User: The target is a thioredoxin family protein from Mycoplasma. Its site mixes exposed backbone, hydrophobic patches and charged side chains. How can a nanobody cover the greasy parts while satisfying the polar groups beside them?

Target: MIHNDLTKQDVFSFLDNSKGVKLLVFYTDWCGPCKMLYANTLTELDQKDNVEILRVNIDKNRDFAREMNITSIPYIQIYKDAKYVTALSGYLPYSELKSVLDKVSKE

Starting nanobody: QVQLVESGGGVVQPGRSLRLSCAASGFVSDNELMGWYRQAPGKQRELVASIIAALGLTNYADSVKGRFTISRDNSKNTMYLQMNSLKPEDTAVYYCATGGGVSLDGSPREHWGQGTQVTVSS

Computed backbone of the complex, before any changes:
Amino acid sequence: MIHNDLTKQDVFSFLDNSKGVKLLVFYTDWCGPCKMLYANTLTELDQKDNVEILRVNIDKNRDFAREMNITSIPYIQIYKDAKYVTALSGYLPYSELKSVLDKVSKE
Amino acid sequence: QVQLVESGGGVVQPGRSLRLSCAASGFVSDNELMGWYRQAPGKQRELVASIIAALGLTNYADSVKGRFTISRDNSKNTMYLQMNSLKPEDTAVYYCATGGGVSLDGSPREHWGQGTQVTVSS
Repeated sequence: MIHNDLTKQDVFSFLDNSKGVKLLVFYTDWCGPCKMLYANTLTELDQKDNVEILRVNIDKNRDFAREMNITSIPYIQIYKDAKYVTALSGYLPYSELKSVLDKVSKE
Repeated sequence: QVQLVESGGGVVQPGRSLRLSCAASGFVSDNELMGWYRQAPGKQRELVASIIAALGLTNYADSVKGRFTISRDNSKNTMYLQMNSLKPEDTAVYYCATGGGVSLDGSPREHWGQGTQVTVSS
């Protein structure tokens, strides 16, 4: 499931006591690579891999973006069982992000 | 700004090896996908190999698996492509690239090198 336009509070509500792997993706509407990530990579992950995807528009959530030290977009954080695991910076095609998720799921 | 400079290309006989280098000026995060791409005349650019250093995760095109090895030396800010058992089909201009994002001010973070020619011929 892809959840768009989330706030900081929404993100914490989704993550609190959650199970499984979740992606937290920071983006803007003007960001070309963010649009490519959504259309090509996140859509395919949603269809094939039962990954919950939380999207935060930083132009609407500037304080949250500052707290998270976001300096470039897209920025992808990976959580497993409510715990931060790692982050990825920039565009990744489906096969690359899927490989990362497979690695995170095994560890 | 990050600048990428490829080196190590050349003309070699089939079965020989080459090592390509991609020196980066400026910071490239360990969390960023880096890759080697190639473009043969009249063909589209294709991914050859990729690395995400923070995860030790590498991927290869099927056509190069077992022959090519990508690596990154963060202390030298340099990415490498070891190309063994070269074939005429590997003839192309090879490019290194980073990222695929933008800074918050709109500046692109996708960076490409100028390319280095690899020619494999008898």

Reply: Every structure and binding outcome here comes from computation, not measurement. Numbering is sequential along each chain, not by an antibody scheme.

At the start, binder N31 in CDR1 forms a backbone hydrogen bond with target S89, and CDR3 residues G100, V102 and L104 do likewise with target Y91, I73 and T71. In CDR2, I52, L55 and L57 cover a patch around target L88 and V100, while binder S50 and N59 hydrogen-bond to target E96. Substitutions are always in the binder, and each variant is compared with its parent, the best design so far.

User: What does L33V do?

Reply: L33 in CDR1 rests against target E96. Valine is predicted to diminish binding, so leucine stays. V33 touches target L92 instead, and binder N31 loses its hydrogen bond to the backbone of target A87. The shorter, beta-branched side chain may shift how CDR1 sits.

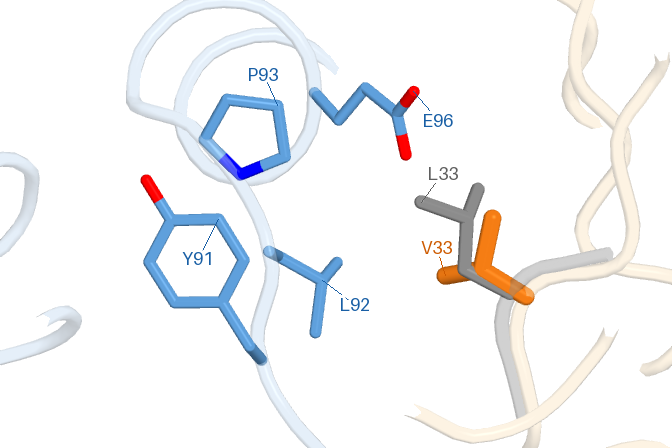
L33V beside target Y91, L92, P93 and E96, with the old side chain gray, the new one orange and target residues blue. Each close-up shows one of several predicted models, with close polar atoms joined by dashes; the text follows the consensus of the predictions, so the two can differ.

User: And V28I?

Reply: V28 in CDR1 has no lasting contact with the target. Predicted binding is essentially unchanged, and the parent stands. Isoleucine makes no lasting contact either, so its extra carbon probably has nothing to cover.

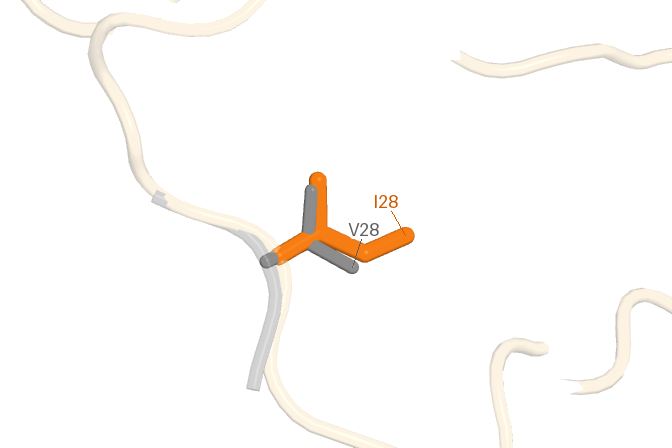
V28I, with no target residue near enough to draw.

User: What about I52H, L55D and V102L together?

Reply: Binder I52 touches target L88, L55 meets target T86, V100 and K103, and V102 lies against target W30, C31, P33 and I73. This variant is a far poorer predicted binder and is dropped. It has no reliable placement on the target. Putting polar groups on the hydrophobic patch is a plausible cause, but no substitution can be blamed alone.

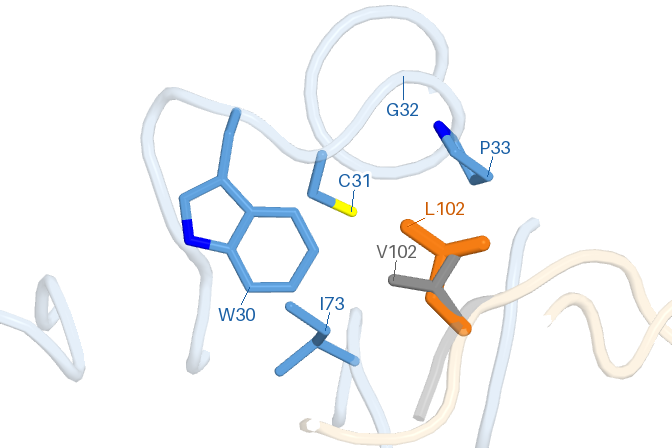
V102L with target W30, C31, G32, P33 and I73.

User: How does E32Q fare?

Reply: E32 in CDR1 only grazes target S89. The substitution is predicted to boost binding, and this variant becomes the parent. Glutamine grazes S89 too, and binder L104 loses contact with target I58, so the contacts do not explain the gain. Perhaps a neutral amide is easier to shield from water than a carboxylate.

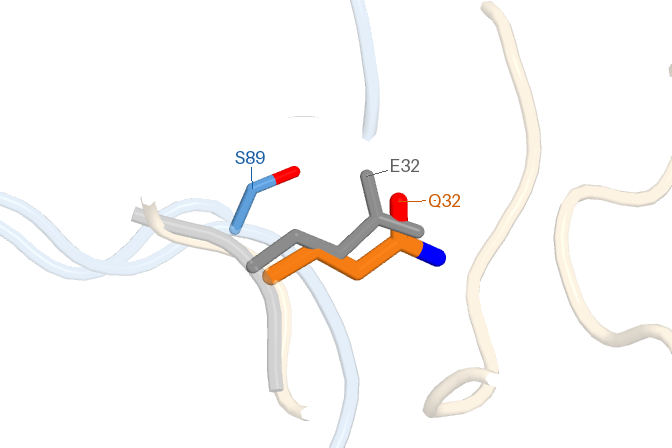
E32Q beside target S89.

User: What happens with S50N?

Reply: S50 in CDR2 hydrogen-bonds to target E96. Asparagine gives a poorer predicted binder, so serine remains. N50 keeps the bond and presses against E96, but binder L33 loses its contact there, and binder L57 trades target S99 for K103. The larger side chain may displace its neighbors.

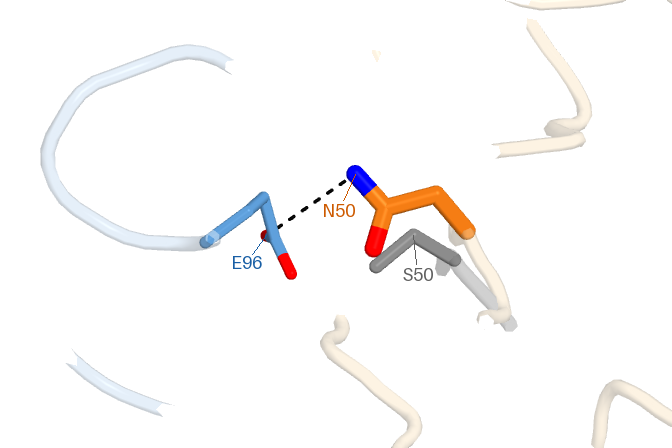
S50N beside target E96.

User: And Q32A with G100S and R109S?

Reply: Binder Q32 brushes target S89, G100 pairs with the backbone of target Y91, and R109 in CDR3 touches and hydrogen-bonds to target S72. The combination is predicted to diminish binding greatly and is not kept. No dependable bound arrangement emerges. Losing arginine's reach or altering the CDR3 backbone could contribute, but the effects are not separated.

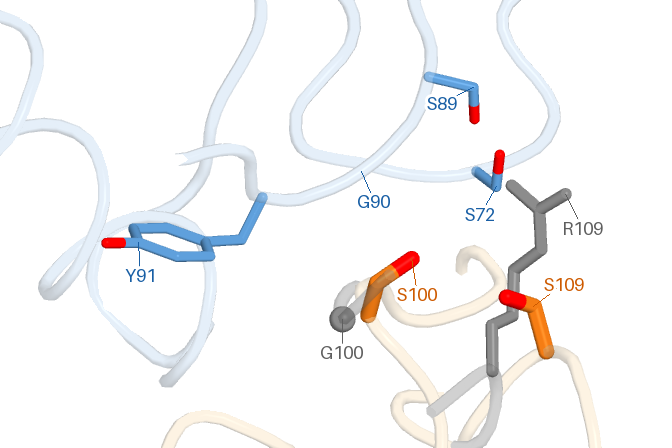
G100S and R109S with target S72, S89, G90 and Y91.

User: What does V102I change?

Reply: V102 sits among target W30, C31, P33 and I73. Predicted binding holds about level, and valine stays. Isoleucine keeps the backbone bond to I73 and the contacts with W30, C31 and P33, though it no longer packs against I73. Either beta-branched hydrophobe appears to suit this spot.

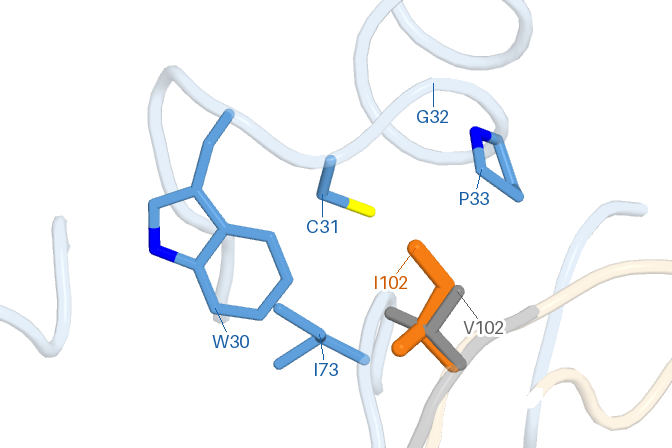
V102I with target W30, C31, G32, P33 and I73.

User: How about L55M?

Reply: In the parent, L55 lies on target T86 and V100. Methionine makes a comparable predicted binder and is not adopted. It keeps both contacts and adds packing and a backbone hydrogen bond with target K103. However, binder I52 loses its packing on target L88, and binder N59 on target E96, so gains and losses may cancel.

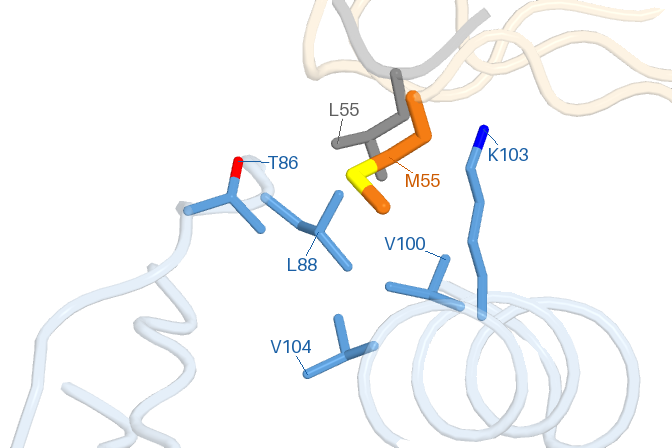
L55M with target T86, L88, V100 and K103.

User: What comes of L55Y, L104F and R109I together?

Reply: Binder L55 covers target T86 and V100, L104 rests on target T71 and I73, and R109 bonds to target S72. The result is a much poorer predicted binder, so the parent stands. Y55 hydrogen-bonds to target T86 and F104 additionally reaches target I58 and I70, but I109 loses the S72 bond, and binder V102 comes away from target C31 and P33. CDR3 may be pushed out of position, though the responsible substitution is unclear.

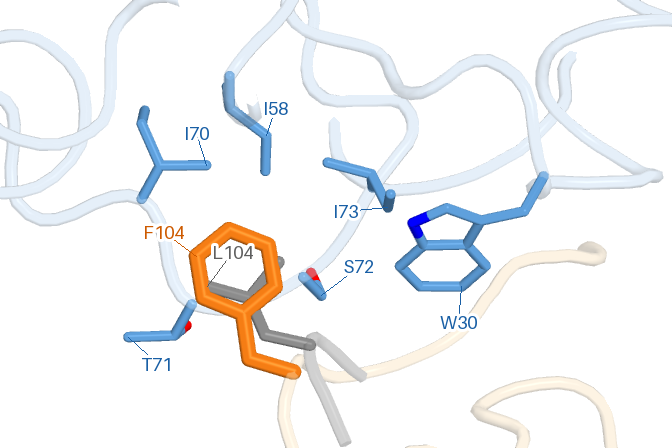
L104F with target W30, I58, I70, T71 and I73.

User: And I52F, G101A and G106K?

Reply: Binder I52 contacts target L88. In CDR3, G101 skims target P33, I73 and P74, and G106 skims target W30. Together these substitutions are predicted to diminish binding sharply, and none is kept. The nanobody's placement becomes uncertain. All three add bulk, so crowding or lost glycine flexibility could be responsible.

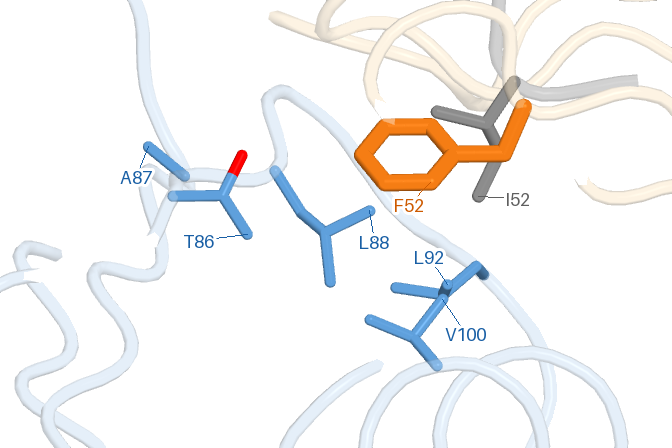
I52F with target T86, A87, L88, L92 and V100.

User: What does S103Y do?

Reply: S103 in CDR3 lightly touches target W30, T71 and S72. Tyrosine leaves predicted binding much as it is, so serine remains. Y103 settles against target S72, while binder L57 exchanges target S99 for K103. The ring seems to be accommodated without covering much useful surface.

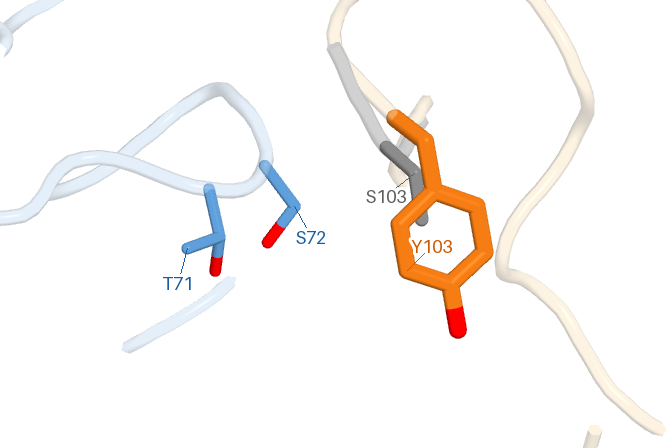
S103Y beside target T71 and S72.

User: And L104Y?

Reply: L104 nestles against target T71 and I73, with a backbone bond to T71. Tyrosine makes a far poorer predicted binder and is discarded. It keeps that bond, reaches target W30 and I58, and hydrogen-bonds to target D59, but leaves I73. The new contacts probably cannot replace leucine's compact hydrophobic fit.

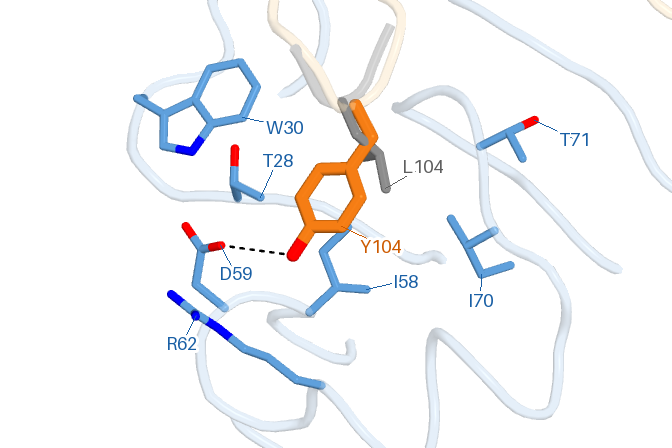
L104Y with target W30, I58, D59 and T71.

User: How does S103F compare with the parent?

Reply: S103 has only its glancing contacts with target W30, T71 and S72. Phenylalanine is predicted to diminish binding and is not retained. It lies against S72 as tyrosine does, so the contacts leave the difference unexplained. A partly exposed position may prefer a side chain bearing a hydroxyl.

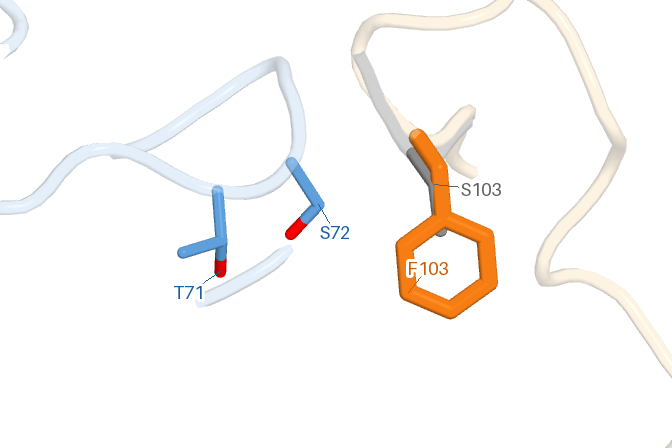
S103F beside target T71 and S72.

User: What about S29D?

Reply: S29 in CDR1 makes no persistent target contact. Aspartate yields a better predicted binder, which becomes the parent and carries Q32 along. D29 just brushes target S89, too little to account for the gain. It might help shape the loop or act through longer-range electrostatics.

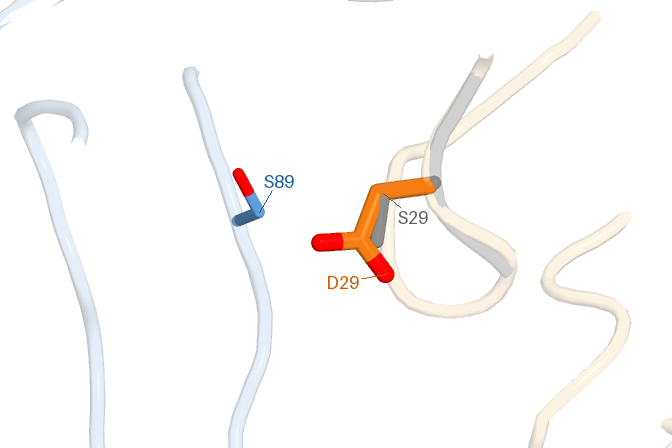
S29D beside target S89.

User: And N31E, G56D and S107T together?

Reply: Binder N31 lies along target A87, L88 and S89, bonding to the backbones of A87 and S89. Binder G56 and S107 have no stable contacts. The trio is predicted to boost binding, and all three pass into the parent. E31 keeps the S89 backbone bond, gives up the A87 bond, and now touches and hydrogen-bonds to target Y75. D56 and T107 remain without stable contacts. Glutamate's longer reach toward the tyrosine is a plausible explanation, but no variant isolates it.

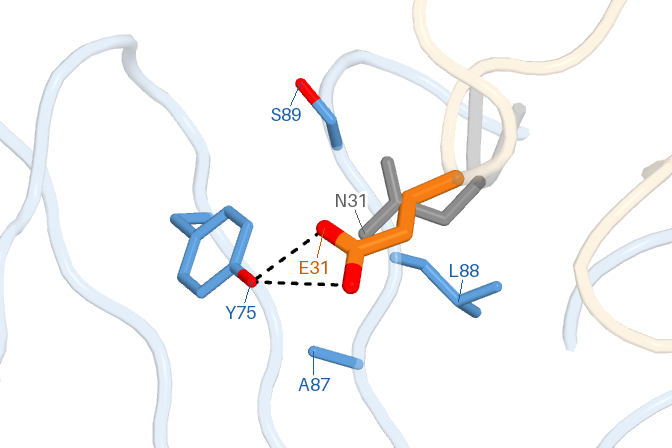
N31E with target Y75, A87, L88 and S89.

User: What does L104R do?

Reply: L104 still rests on target T71 and I73. With arginine, the nanobody is a much poorer predicted binder, so leucine stays. No trustworthy bound structure is available for reading contacts. A long, charged side chain probably suits this hydrophobic spot badly.

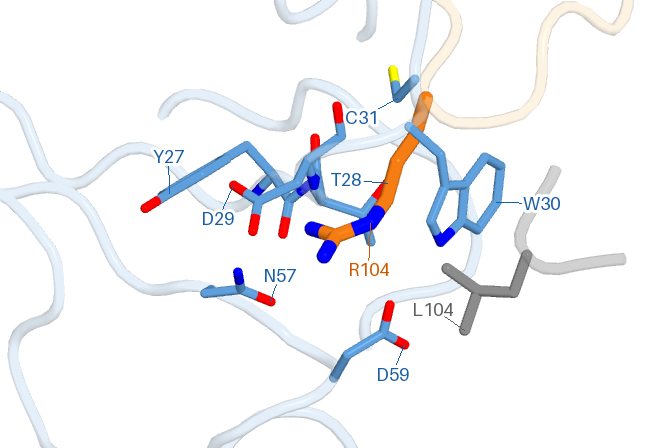
L104R laid onto the parent's pose, near target T28, D29, W30, N57 and D59.

User: How about A53S?

Reply: A53 in CDR2 does not consistently touch the target. The substitution makes no appreciable difference to predicted binding and is left out. Serine also finds no partner on the target, so its hydroxyl presumably adds nothing to the interface.

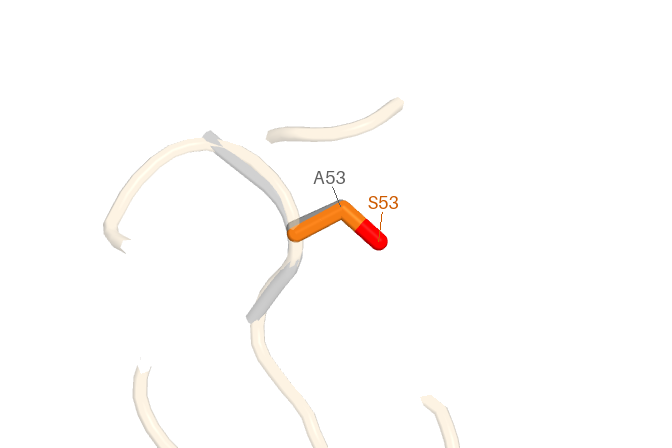
A53S, with no target residue near enough to draw.

User: And Q32Y?

Reply: Q32 makes only faint contact with target S89. Tyrosine is predicted to diminish binding severely, and glutamine remains. Y32 lies against target S89 and G90 and hydrogen-bonds to target S72, while binder E31 loses its packing against target Y75. The ring may crowd a region already served by binder E31 and R109.

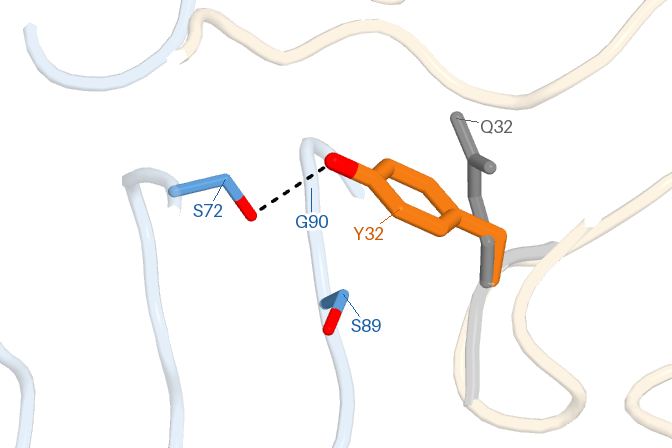
Q32Y with target S72, S89 and G90.

User: What happens with G100A?

Reply: G100 shares a backbone hydrogen bond with target Y91. Predicted binding is about the same, so glycine stays. Alanine preserves the bond and adds contact with target P33. A methyl group apparently fits, which suggests that losing glycine is not in itself what harms the variant containing G100S.

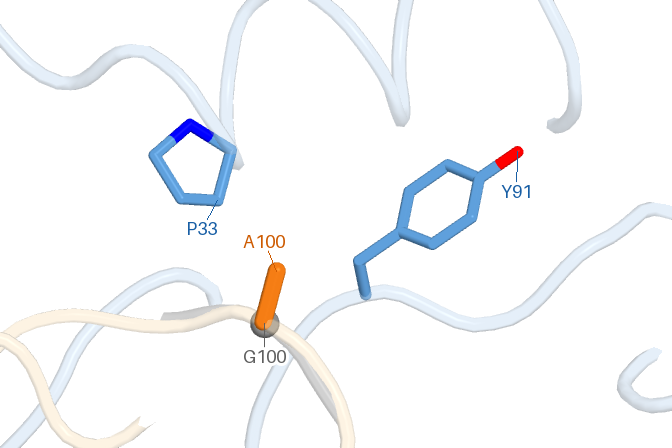
G100A beside target P33 and Y91.

User: Which design is best overall?

Reply: The one carrying S29D, N31E, E32Q, G56D and S107T. It is a far better predicted binder than the start, and its interface is modelled with confidence.

Its sequence: QVQLVESGGGVVQPGRSLRLSCAASGFVDDEQLMGWYRQAPGKQRELVASIIAALDLTNYADSVKGRFTISRDNSKNTMYLQMNSLKPEDTAVYYCATGGGVSLDGTPREHWGQGTQVTVSS

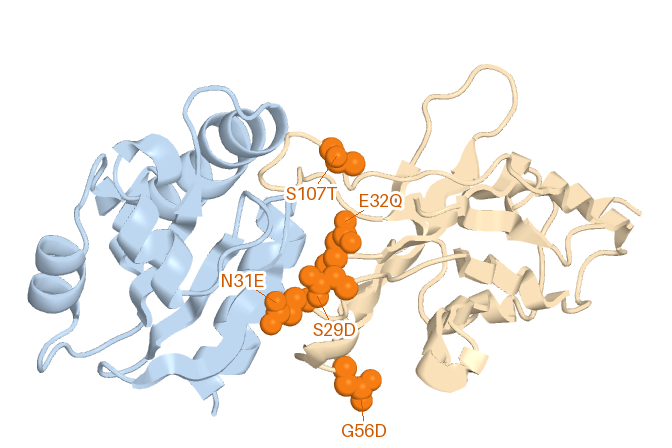
The whole final complex, with the target pale blue, the binder pale orange and side chains that differ from the start as orange spheres.

User: So what does this target want from a binder?

Reply: The predictions favor backbone pairing from binder positions 31, 100, 102 and 104 to target S89, Y91, I73 and T71, with side chains that fit around it. In CDR3, that means glycine or alanine at 100, valine or isoleucine at 102 against target W30, C31 and P33, and leucine at 104. In CDR2, they favor keeping hydrophobic I52, L55 and L57 over target L88 and V100, with methionine tolerated at 55.

The favored polar contacts are binder S50 and N59 with target E96, and binder R109 with target S72 and S89, although N59 is never varied and R109 changes only alongside other residues. In CDR1, the predictions prefer aspartate at 29, glutamine at 32 and leucine at 33. Glutamate at 31, reaching target Y75, is supported only together with D56 and T107.

They disfavor tyrosine or arginine at 104, tyrosine at 32, phenylalanine at 103, asparagine at 50 and valine at 33. Extra contacts are a poor guide here, since bulky side chains that gain them while disturbing existing packing can greatly diminish predicted binding.